# Substitutions in a helical minibinder against a Pseudomonas ParB/Sulfiredoxin domain protein

The surface covered by the binder runs along a helix of the target, a ParB/Sulfiredoxin domain-containing protein from Pseudomonas, and spreads onto neighboring loops. It mixes hydrophobic side chains with charged groups and a stretch of accessible backbone. The binder has 71 residues and meets this surface with two helices.

Target sequence: MEHGYQIALRPICEVLQSEQVDPVNVTMLRESIIRAGHWLEPIIVERSQGIVMDGNHRFNAALQLGLKRVPCIQLDYTDPRVCVRHWQTGQAFEVARIFTTIARGEIFPYKTTRHAFDPALPVVAIPLEHLYA

Starting binder sequence: MTALERLEAKTERNFREMLRKIERGAGQIPEQNADLSPRAVQKIIAGYAEYRAVMFLMDLYDDVREYRASQ

Co-folded model of the target and the binder:
């Protein structure tokens, strides 16, 4: 694979939501996933704690579907393939703030961070039936 | 540049990004599923295209609400 990313099926209970989501958007996304019958894009998580880097709406859709595992890419924030910036300003976002916020049991407001990945993230095509167990 | 012009420009960028992702997925899905029938592969690709369209609409809905709030 040219992208160099590794896909792992991670127990959903090990994944931590990092930002608020829009419930209408979660519903639309969940229905699209159901119609596709497959999980199509991995959730990107911080390796050690499972903090979502990209995919908070997909994470919520997976919870509503009752999935037991989700396809993930696991990265450390030191990985040169990921960077995080403030959503609105594009300025570098302090990674320590992510860990301290989640450690307090809090999550960020919707559209606080923007994670960018290079090379581009892969598509997966994992049947949903494989994710219930 | 006006707020409306910024919204239009962002929407155009997001739409082009959606198309690029669908094209990339249309290439990747057959390679990952070479042992499936062509019909089964095409169904997955169609599902991916719909999925990306939903993602685009989610972004557009958010952006329109932000635009209205700024007026």
């Amino acid at each position: 694979m040219e992208h160099g990313y590794q896909i792992a099926l991670r127990p959903i209970c090990e994944v931590l939501q990092s930002e608020q989501v829009d419930p209408v958007n979660v519903t639309m996304l969940r229905e699209s996933i159901i119609r596709a019958g497959h999980w199509l894009e991995p959730i990107i998580v911080e390796r050690s704690q499972g903090i979502v880097m990209d995919g908070n709406h997909r994470f919520n859709a997976a919870l509503q579907l009752g999935l037991k595992r989700v396809p993930c890419i696991q990265l450390d924030y030191t990985d040169p393939r990921v960077c995080v910036r403030h959503w609105q300003t594009g300025q570098a976002f302090e990674v320590a703030r992510i860990f301290t916020t989640i450690a307090r049991g809090e999550i960020f407001p919707y559209k606080t961070t923007r994670h960018a990945f290079d090379p581009a993230l892969p598509v997966v095509a994992i049947p949903l039936e494989h994710l219930y167990a | 540049m006006t707020a409306l012009e910024r919204l239009e420009a962002k929407t155009e960028r997001n739409f082009r990004e959606m198309l690029r992702k669908i094209e990339r997925g249309a290439g990747q899905i057959p390679e990952q599923n070479a042992d499936l029938s062509p019909r089964a592969v095409q169904k997955i690709i169609a599902g991916y295209a719909e999925y990306r369209a939903v993602m685009f609409l989610m972004d557009l809905y958010d952006d329109v609400r932000e635009y209205r709030a700024s007026q």

At the start, the binder's first helix touches the loop around target Val123. Its second helix lies along target Asn25 to Arg35 and reaches the target loop residues Asp22, His38, Leu40, Glu41, Tyr110 and Lys111.

All structures and binding effects here are computed, not measured, and may be mistaken. Each mutant is built from and compared with the reference, meaning the best design so far.

## Arg65 to Leu

Changing binder Arg65 to Leu is expected to hurt binding badly. The arginine, late in the second helix, forms a salt bridge with target Asp22, whereas leucine finds no lasting partner. Losing the charge pair is the likely cost, and Arg65 stays.

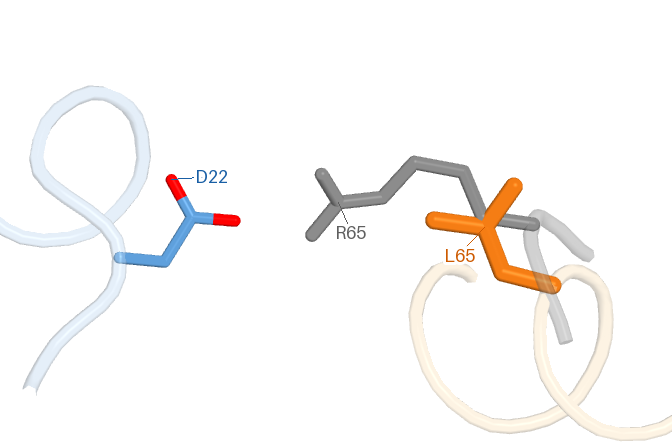
Arg65 to Leu is shown near target Asp22, with the old side chain in gray, the new one in orange and the target residue in blue. Dashes in these pictures mark polar contacts in a single prediction; a bond that most other predictions lack is treated as absent in the text.

## Met55 to Lys

With Met55 to Lys in the binder's second helix, predicted binding is improved. Methionine rests against target Leu29; lysine forms a salt bridge with target Glu41, although it also comes near the positive target Arg58. Binder Met58 gains contact with target Met28 and Leu29, binder Tyr61 meets target Val24, and binder Lys10 is no longer close to target Arg114.

The new charge pair and added packing appear to outweigh any repulsion. This mutant becomes the reference.

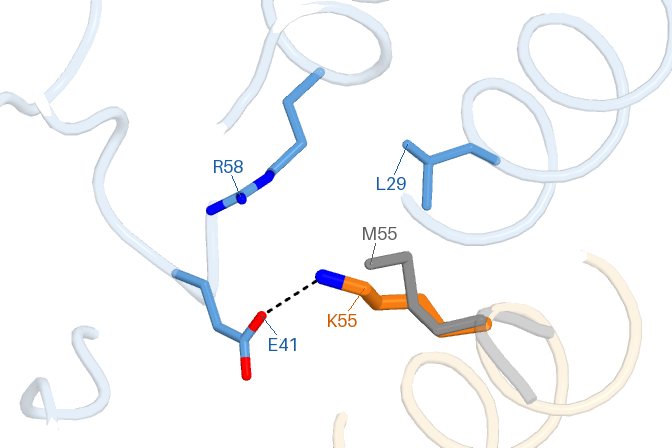
Met55 to Lys is shown with target Leu29, Glu41 and Arg58.

## Arg52 to Lys

Predicted binding is essentially unchanged by Arg52 to Lys. Either side chain reaches from the binder's second helix to form a salt bridge with target Glu41. Binder Tyr48 loses its hydrogen bond and packing with that glutamate, at little apparent cost. A positive charge seems sufficient here, and the reference keeps Arg52.

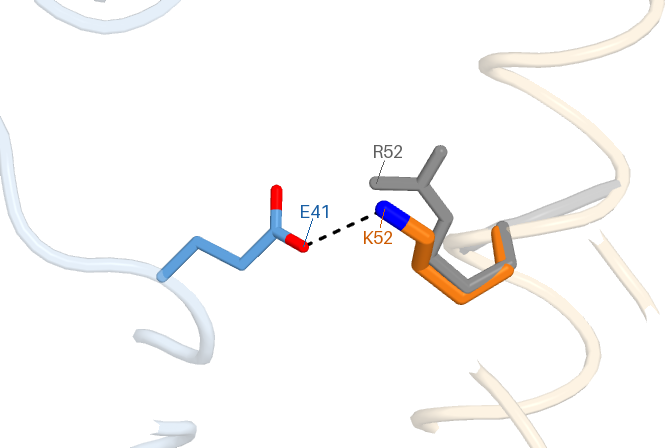
Arg52 to Lys is shown beside target Glu41.

## Gln32 to Arg

Gln32 to Arg, in the binder's first helix, reduces predicted binding. Both residues hydrogen-bond to the backbone of target Val123, so the local contacts do not explain the result. Farther away, binder Tyr61 loses touch with target Val24, which may contribute. Gln32 is retained.

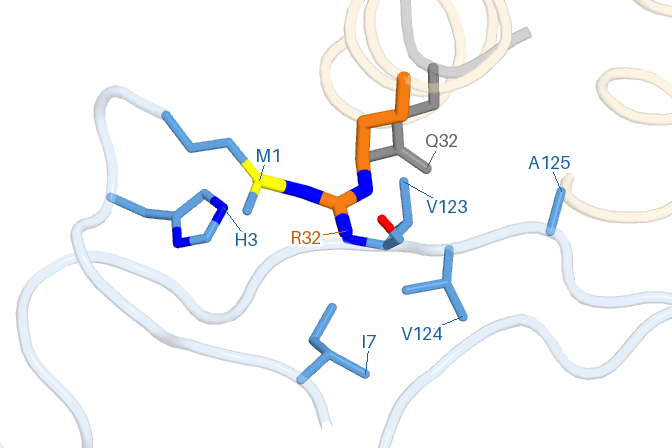
Gln32 to Arg is shown with target residues including Val123, Val124 and Ala125.

## Tyr61 to Arg

The substitution Tyr61 to Arg is expected to help. On the binder's second helix, tyrosine leans against target Val24. Arginine preserves that contact while adding a salt bridge to target Asp22 and a hydrogen bond to target Asn25.

Arginine plausibly suits this spot because its carbon chain can cover the valine while its charged tip serves the polar neighbors. The new reference carries both Lys55 and Arg61.

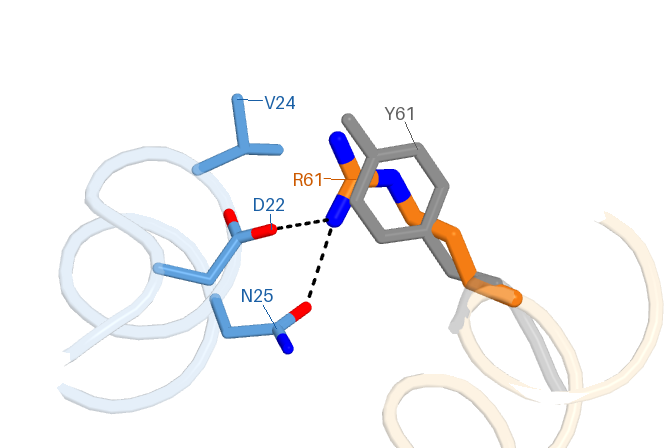
Tyr61 to Arg is shown with target Asp22, Val24 and Asn25.

## Ile44 to Thr

Predicted binding is sharply reduced when binder Ile44 changes to Thr. Isoleucine, in the second helix, sits against target His38, while threonine only grazes that histidine and target Ala125. The smaller, more polar side chain probably gives up useful nonpolar contact. New interactions of binder Arg24 with target Ala120, and extra packing of binder Glu50 with target Arg35, do not compensate. Ile44 stays.

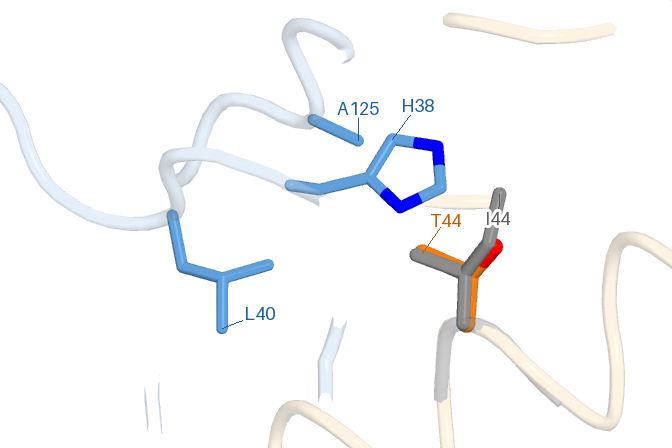
Ile44 to Thr is shown with target His38, Leu40 and Ala125.

## Val54 to Phe

Val54 to Phe is expected to hurt a great deal. The binder's valine fits against target Met28 and Ser32, midway along the second helix. Phenylalanine instead touches target Val24, Asn25 and Met28, and the binder settles in a different position.

Although binder Ile44 gains contact with target Leu40, binder Tyr51 loses target Ile33 and Leu40 along with its hydrogen bond to target Glu41. The ring seems too bulky for the original fit, and the substitution is dropped.

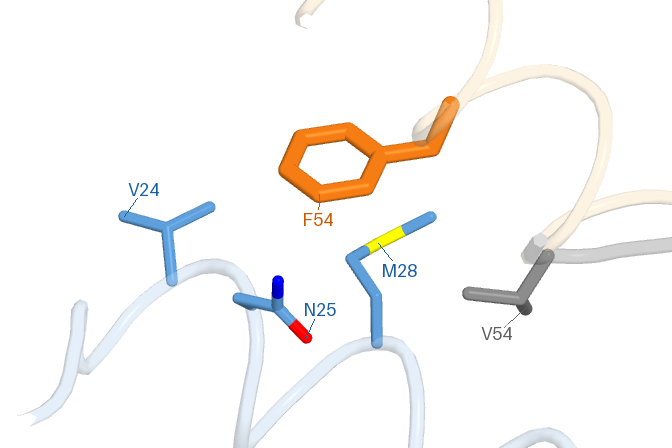
Val54 to Phe is shown with target Val24, Asn25 and Met28, the old binder being overlaid on the new pose.

## Asp62 to Ser

Changing Asp62 to Ser leaves predicted binding about level. This aspartate on the binder's second helix hydrogen-bonds to target Asn25 and Tyr110, lies against Tyr110 and Lys111, and forms a salt bridge with that lysine. It is also close to the like charge of target Asp22. Serine makes just a hydrogen bond to target Lys111.

Elsewhere, binder Glu50 gains a hydrogen bond to target Ser32, and binder Lys10 approaches target Lys111. Relief of the repulsion between aspartates may help offset the lost contacts. The reference keeps Asp62.

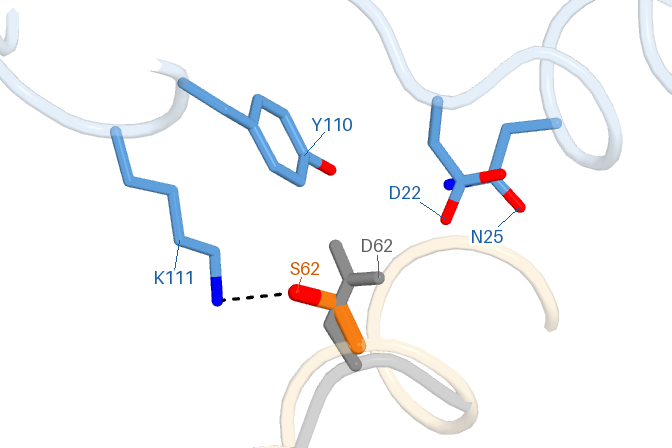
Asp62 to Ser is shown with target Asp22, Asn25, Tyr110 and Lys111.

## Val54 to Ile

With binder Val54 changed to Ile, predicted binding is reduced. Isoleucine touches the same target residues, Met28 and Ser32, and binder Glu50 adds packing against target Arg35. However, binder Arg61 and Asp62 both lose their hydrogen bonds to target Asn25. Taken with the phenylalanine mutant, this suggests that extra bulk here disturbs contacts along the helix. Val54 remains.

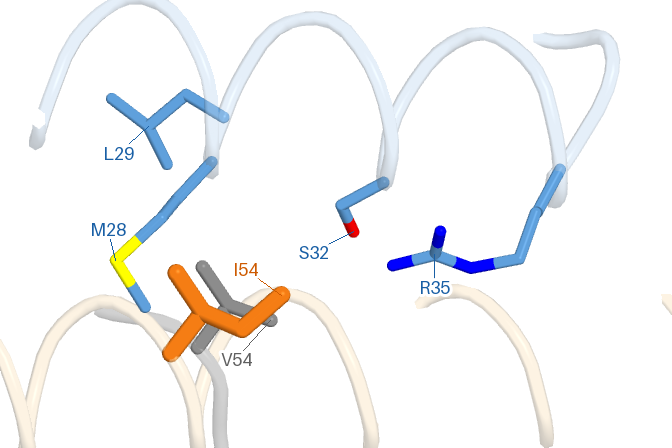
Val54 to Ile is shown with target Met28, Leu29, Ser32 and Arg35.

## Ile44 to Val

Ile44 to Val is expected to make little difference. The binder's valine maintains the contact with target His38, while binder Lys10 moves near the positive target Lys111. Valine and threonine are similar in size and shape, so the threonine result more likely reflects polarity than shortening. Ile44 stays in the reference.

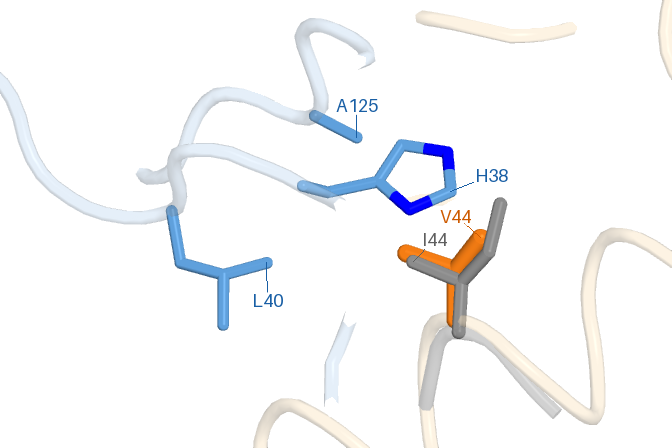
Ile44 to Val is shown with target His38, Leu40 and Ala125.

## Gln28 to Leu

In the binder's first helix, Gln28 to Leu is expected to hurt. Glutamine hydrogen-bonds to the backbone of target Val123; leucine can only lie against that residue. Binder Lys10 also nears target Lys111, and binder Glu50 adds packing with target Arg35. Nonpolar contact appears a poor replacement for satisfying the target's backbone, and Gln28 is kept.

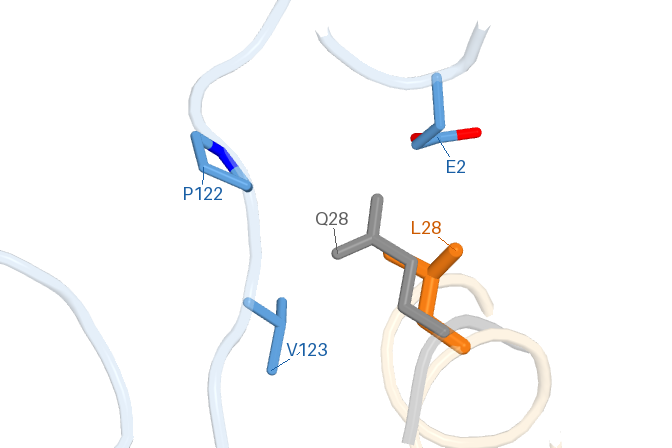
Gln28 to Leu is shown with target Glu2, Pro122 and Val123.

## Tyr51 to Asn

Tyr51 to Asn greatly reduces predicted binding. From the binder's second helix, tyrosine spans target Leu29, Ile33, Leu40 and Glu41 and hydrogen-bonds to the glutamate. Of these, asparagine reaches only Leu29, though it adds a hydrogen bond to target Ser32.

Neighboring binder residues lose contacts too: Tyr48 its hydrogen bond to target Glu41, Val54 its fit against target Ser32, and Lys55 its contact with target Leu29. New links from binder Met58 to target Val24 and binder Asp59 to target Lys111 fall short of repairing this. The aromatic ring probably anchors the hydrophobic center of the interface, and it stays.

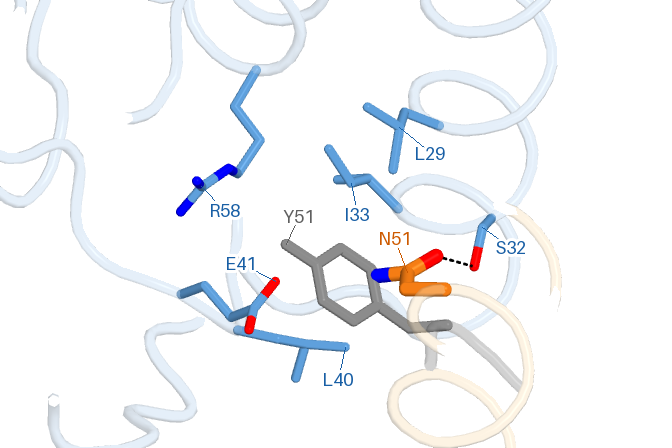
Tyr51 to Asn is shown with target Leu29, Ser32, Ile33, Leu40, Glu41 and Arg58.

## Arg52 to Tyr

Predicted binding is reduced by changing binder Arg52 to Tyr. Tyrosine touches target Glu41 and hydrogen-bonds to it, but cannot form the salt bridge. Binder Tyr48 loses its contacts with that glutamate, and binder Ile29 parts from target Val123.

The lysine mutant tolerates the same Tyr48 losses, so the missing charge or the lost Ile29 contact is the likelier cause. Arg52 is retained.

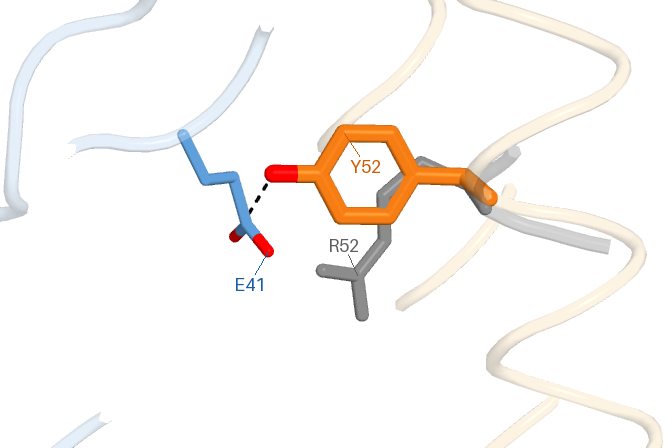
Arg52 to Tyr is shown beside target Glu41.

## Arg24 to Leu

For Arg24 to Leu, predicted binding is about the same. Both side chains, on the binder's first helix, merely brush target Ala120 and Leu121, which suggests that little depends on this position. Binder Glu50 picks up a hydrogen bond to target Ser32 without evident benefit. The reference stands.

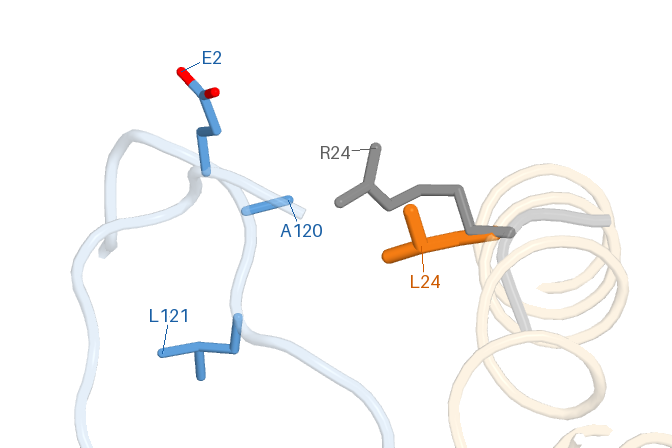
Arg24 to Leu is shown with target Glu2, Ala120 and Leu121.

## Asn33 to Leu

Asn33 to Leu, in the loop after the binder's first helix, is expected to hurt severely. Asparagine hardly reaches target Ala125, while leucine makes firmer contact, and binder Asp59 gains a salt bridge to target Lys111.

Yet binder Tyr51 separates from target Ile33 and Leu40, and binder Val54 from target Ser32. Asparagine can adopt turn conformations that leucine disfavors, so one possibility is that an altered loop unsettles the second helix. Asn33 stays.

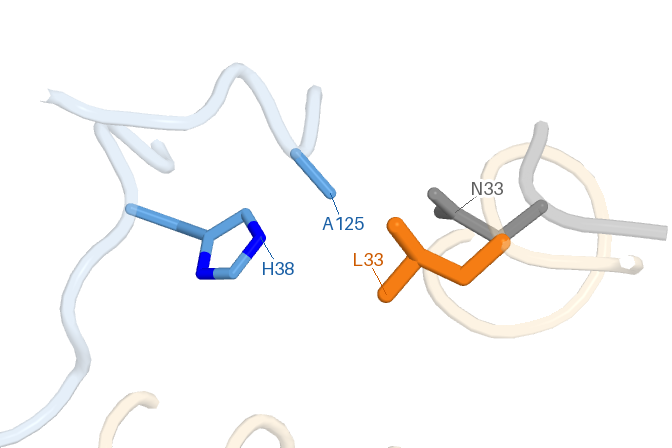
Asn33 to Leu is shown with target His38 and Ala125.

## Arg24 to Gln

Changing binder Arg24 to Gln leaves predicted binding practically unchanged. Where arginine skims target Ala120 and Leu121, glutamine hydrogen-bonds to the backbone of target Leu121 and touches target Val123. These added contacts seem to count for little, consistent with a tolerant position. The reference keeps Arg24.

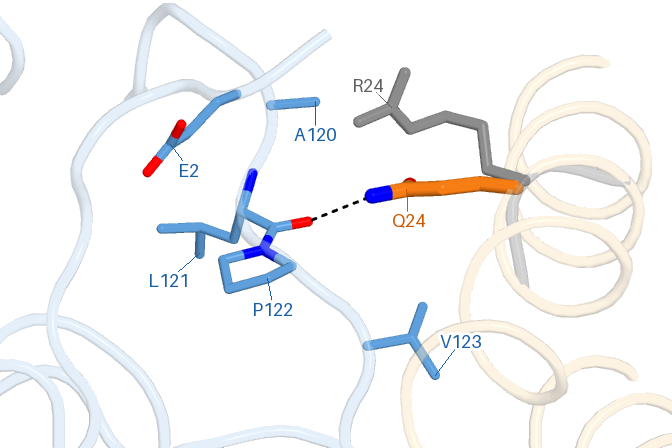
Arg24 to Gln is shown with target Glu2, Ala120, Leu121, Pro122 and Val123.

## Leu57 to Glu

Predicted binding is improved by Leu57 to Glu in the binder's second helix. Leucine scarcely meets target Met28, whereas glutamate lies against it. Binder Arg61 also gains contact with that methionine, and binder Glu50 hydrogen-bonds to target Ser32.

The glutamate forms no salt bridge with the target. It sits about one helical turn from binder Arg61 and might help position it, though this is only an inference. The substitution is carried forward.

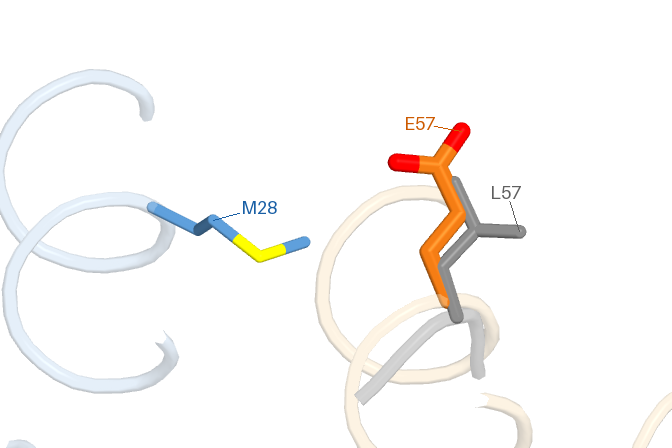
Leu57 to Glu is shown beside target Met28.

## Met55 to Lys, Tyr61 to Arg and Leu57 to Glu together

The best design overall combines these three substitutions, all in the second helix. Its predicted binding is greatly improved over the start, and its interface is modelled with confidence.

Final binder sequence: MTALERLEAKTERNFREMLRKIERGAGQIPEQNADLSPRAVQKIIAGYAEYRAVKFEMDLRDDVREYRASQ

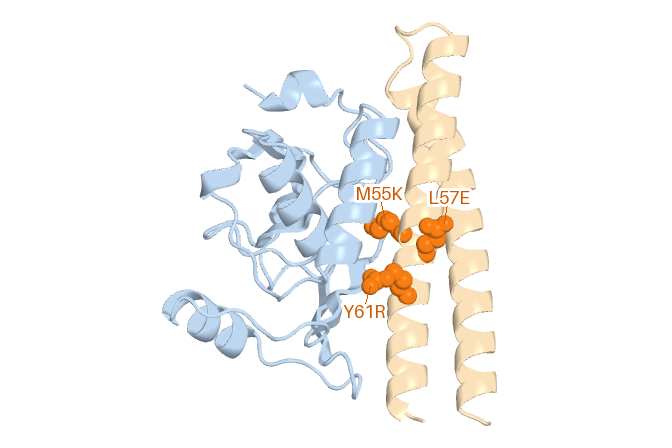
The whole final complex is shown with the target in pale blue, the binder in pale orange and the side chains that differ from the start as orange spheres.

## What this target wants from a binder

The predictions favor a closely fitted hydrophobic center. Binder Tyr51 covers target Leu29, Ile33 and Leu40 while hydrogen-bonding to target Glu41. Beside it, binder position 54 does best with the compact valine, and position 44 favors a nonpolar residue, Ile or Val, against target His38.

Around that center, they favor positive side chains facing the target's acids: Arg or Lys at binder position 52 and Lys at 55 for target Glu41, and Arg at 61 and 65 for target Asp22. Glutamate is preferred to leucine at binder position 57, next to target Met28. Binder Gln28 and Gln32 are the favored partners for the backbone of target Val123, while binder positions 24 and 62 tolerate the alternatives tried.

On the binder, the predictions argue against extra bulk at 54, a small polar residue at 44 or 51, removing the charge at 52 or 65, leucine at 28 or 33, and arginine at 32. They also disfavor gaining a contact at the edge of the interface when it comes with looser packing around binder Tyr51.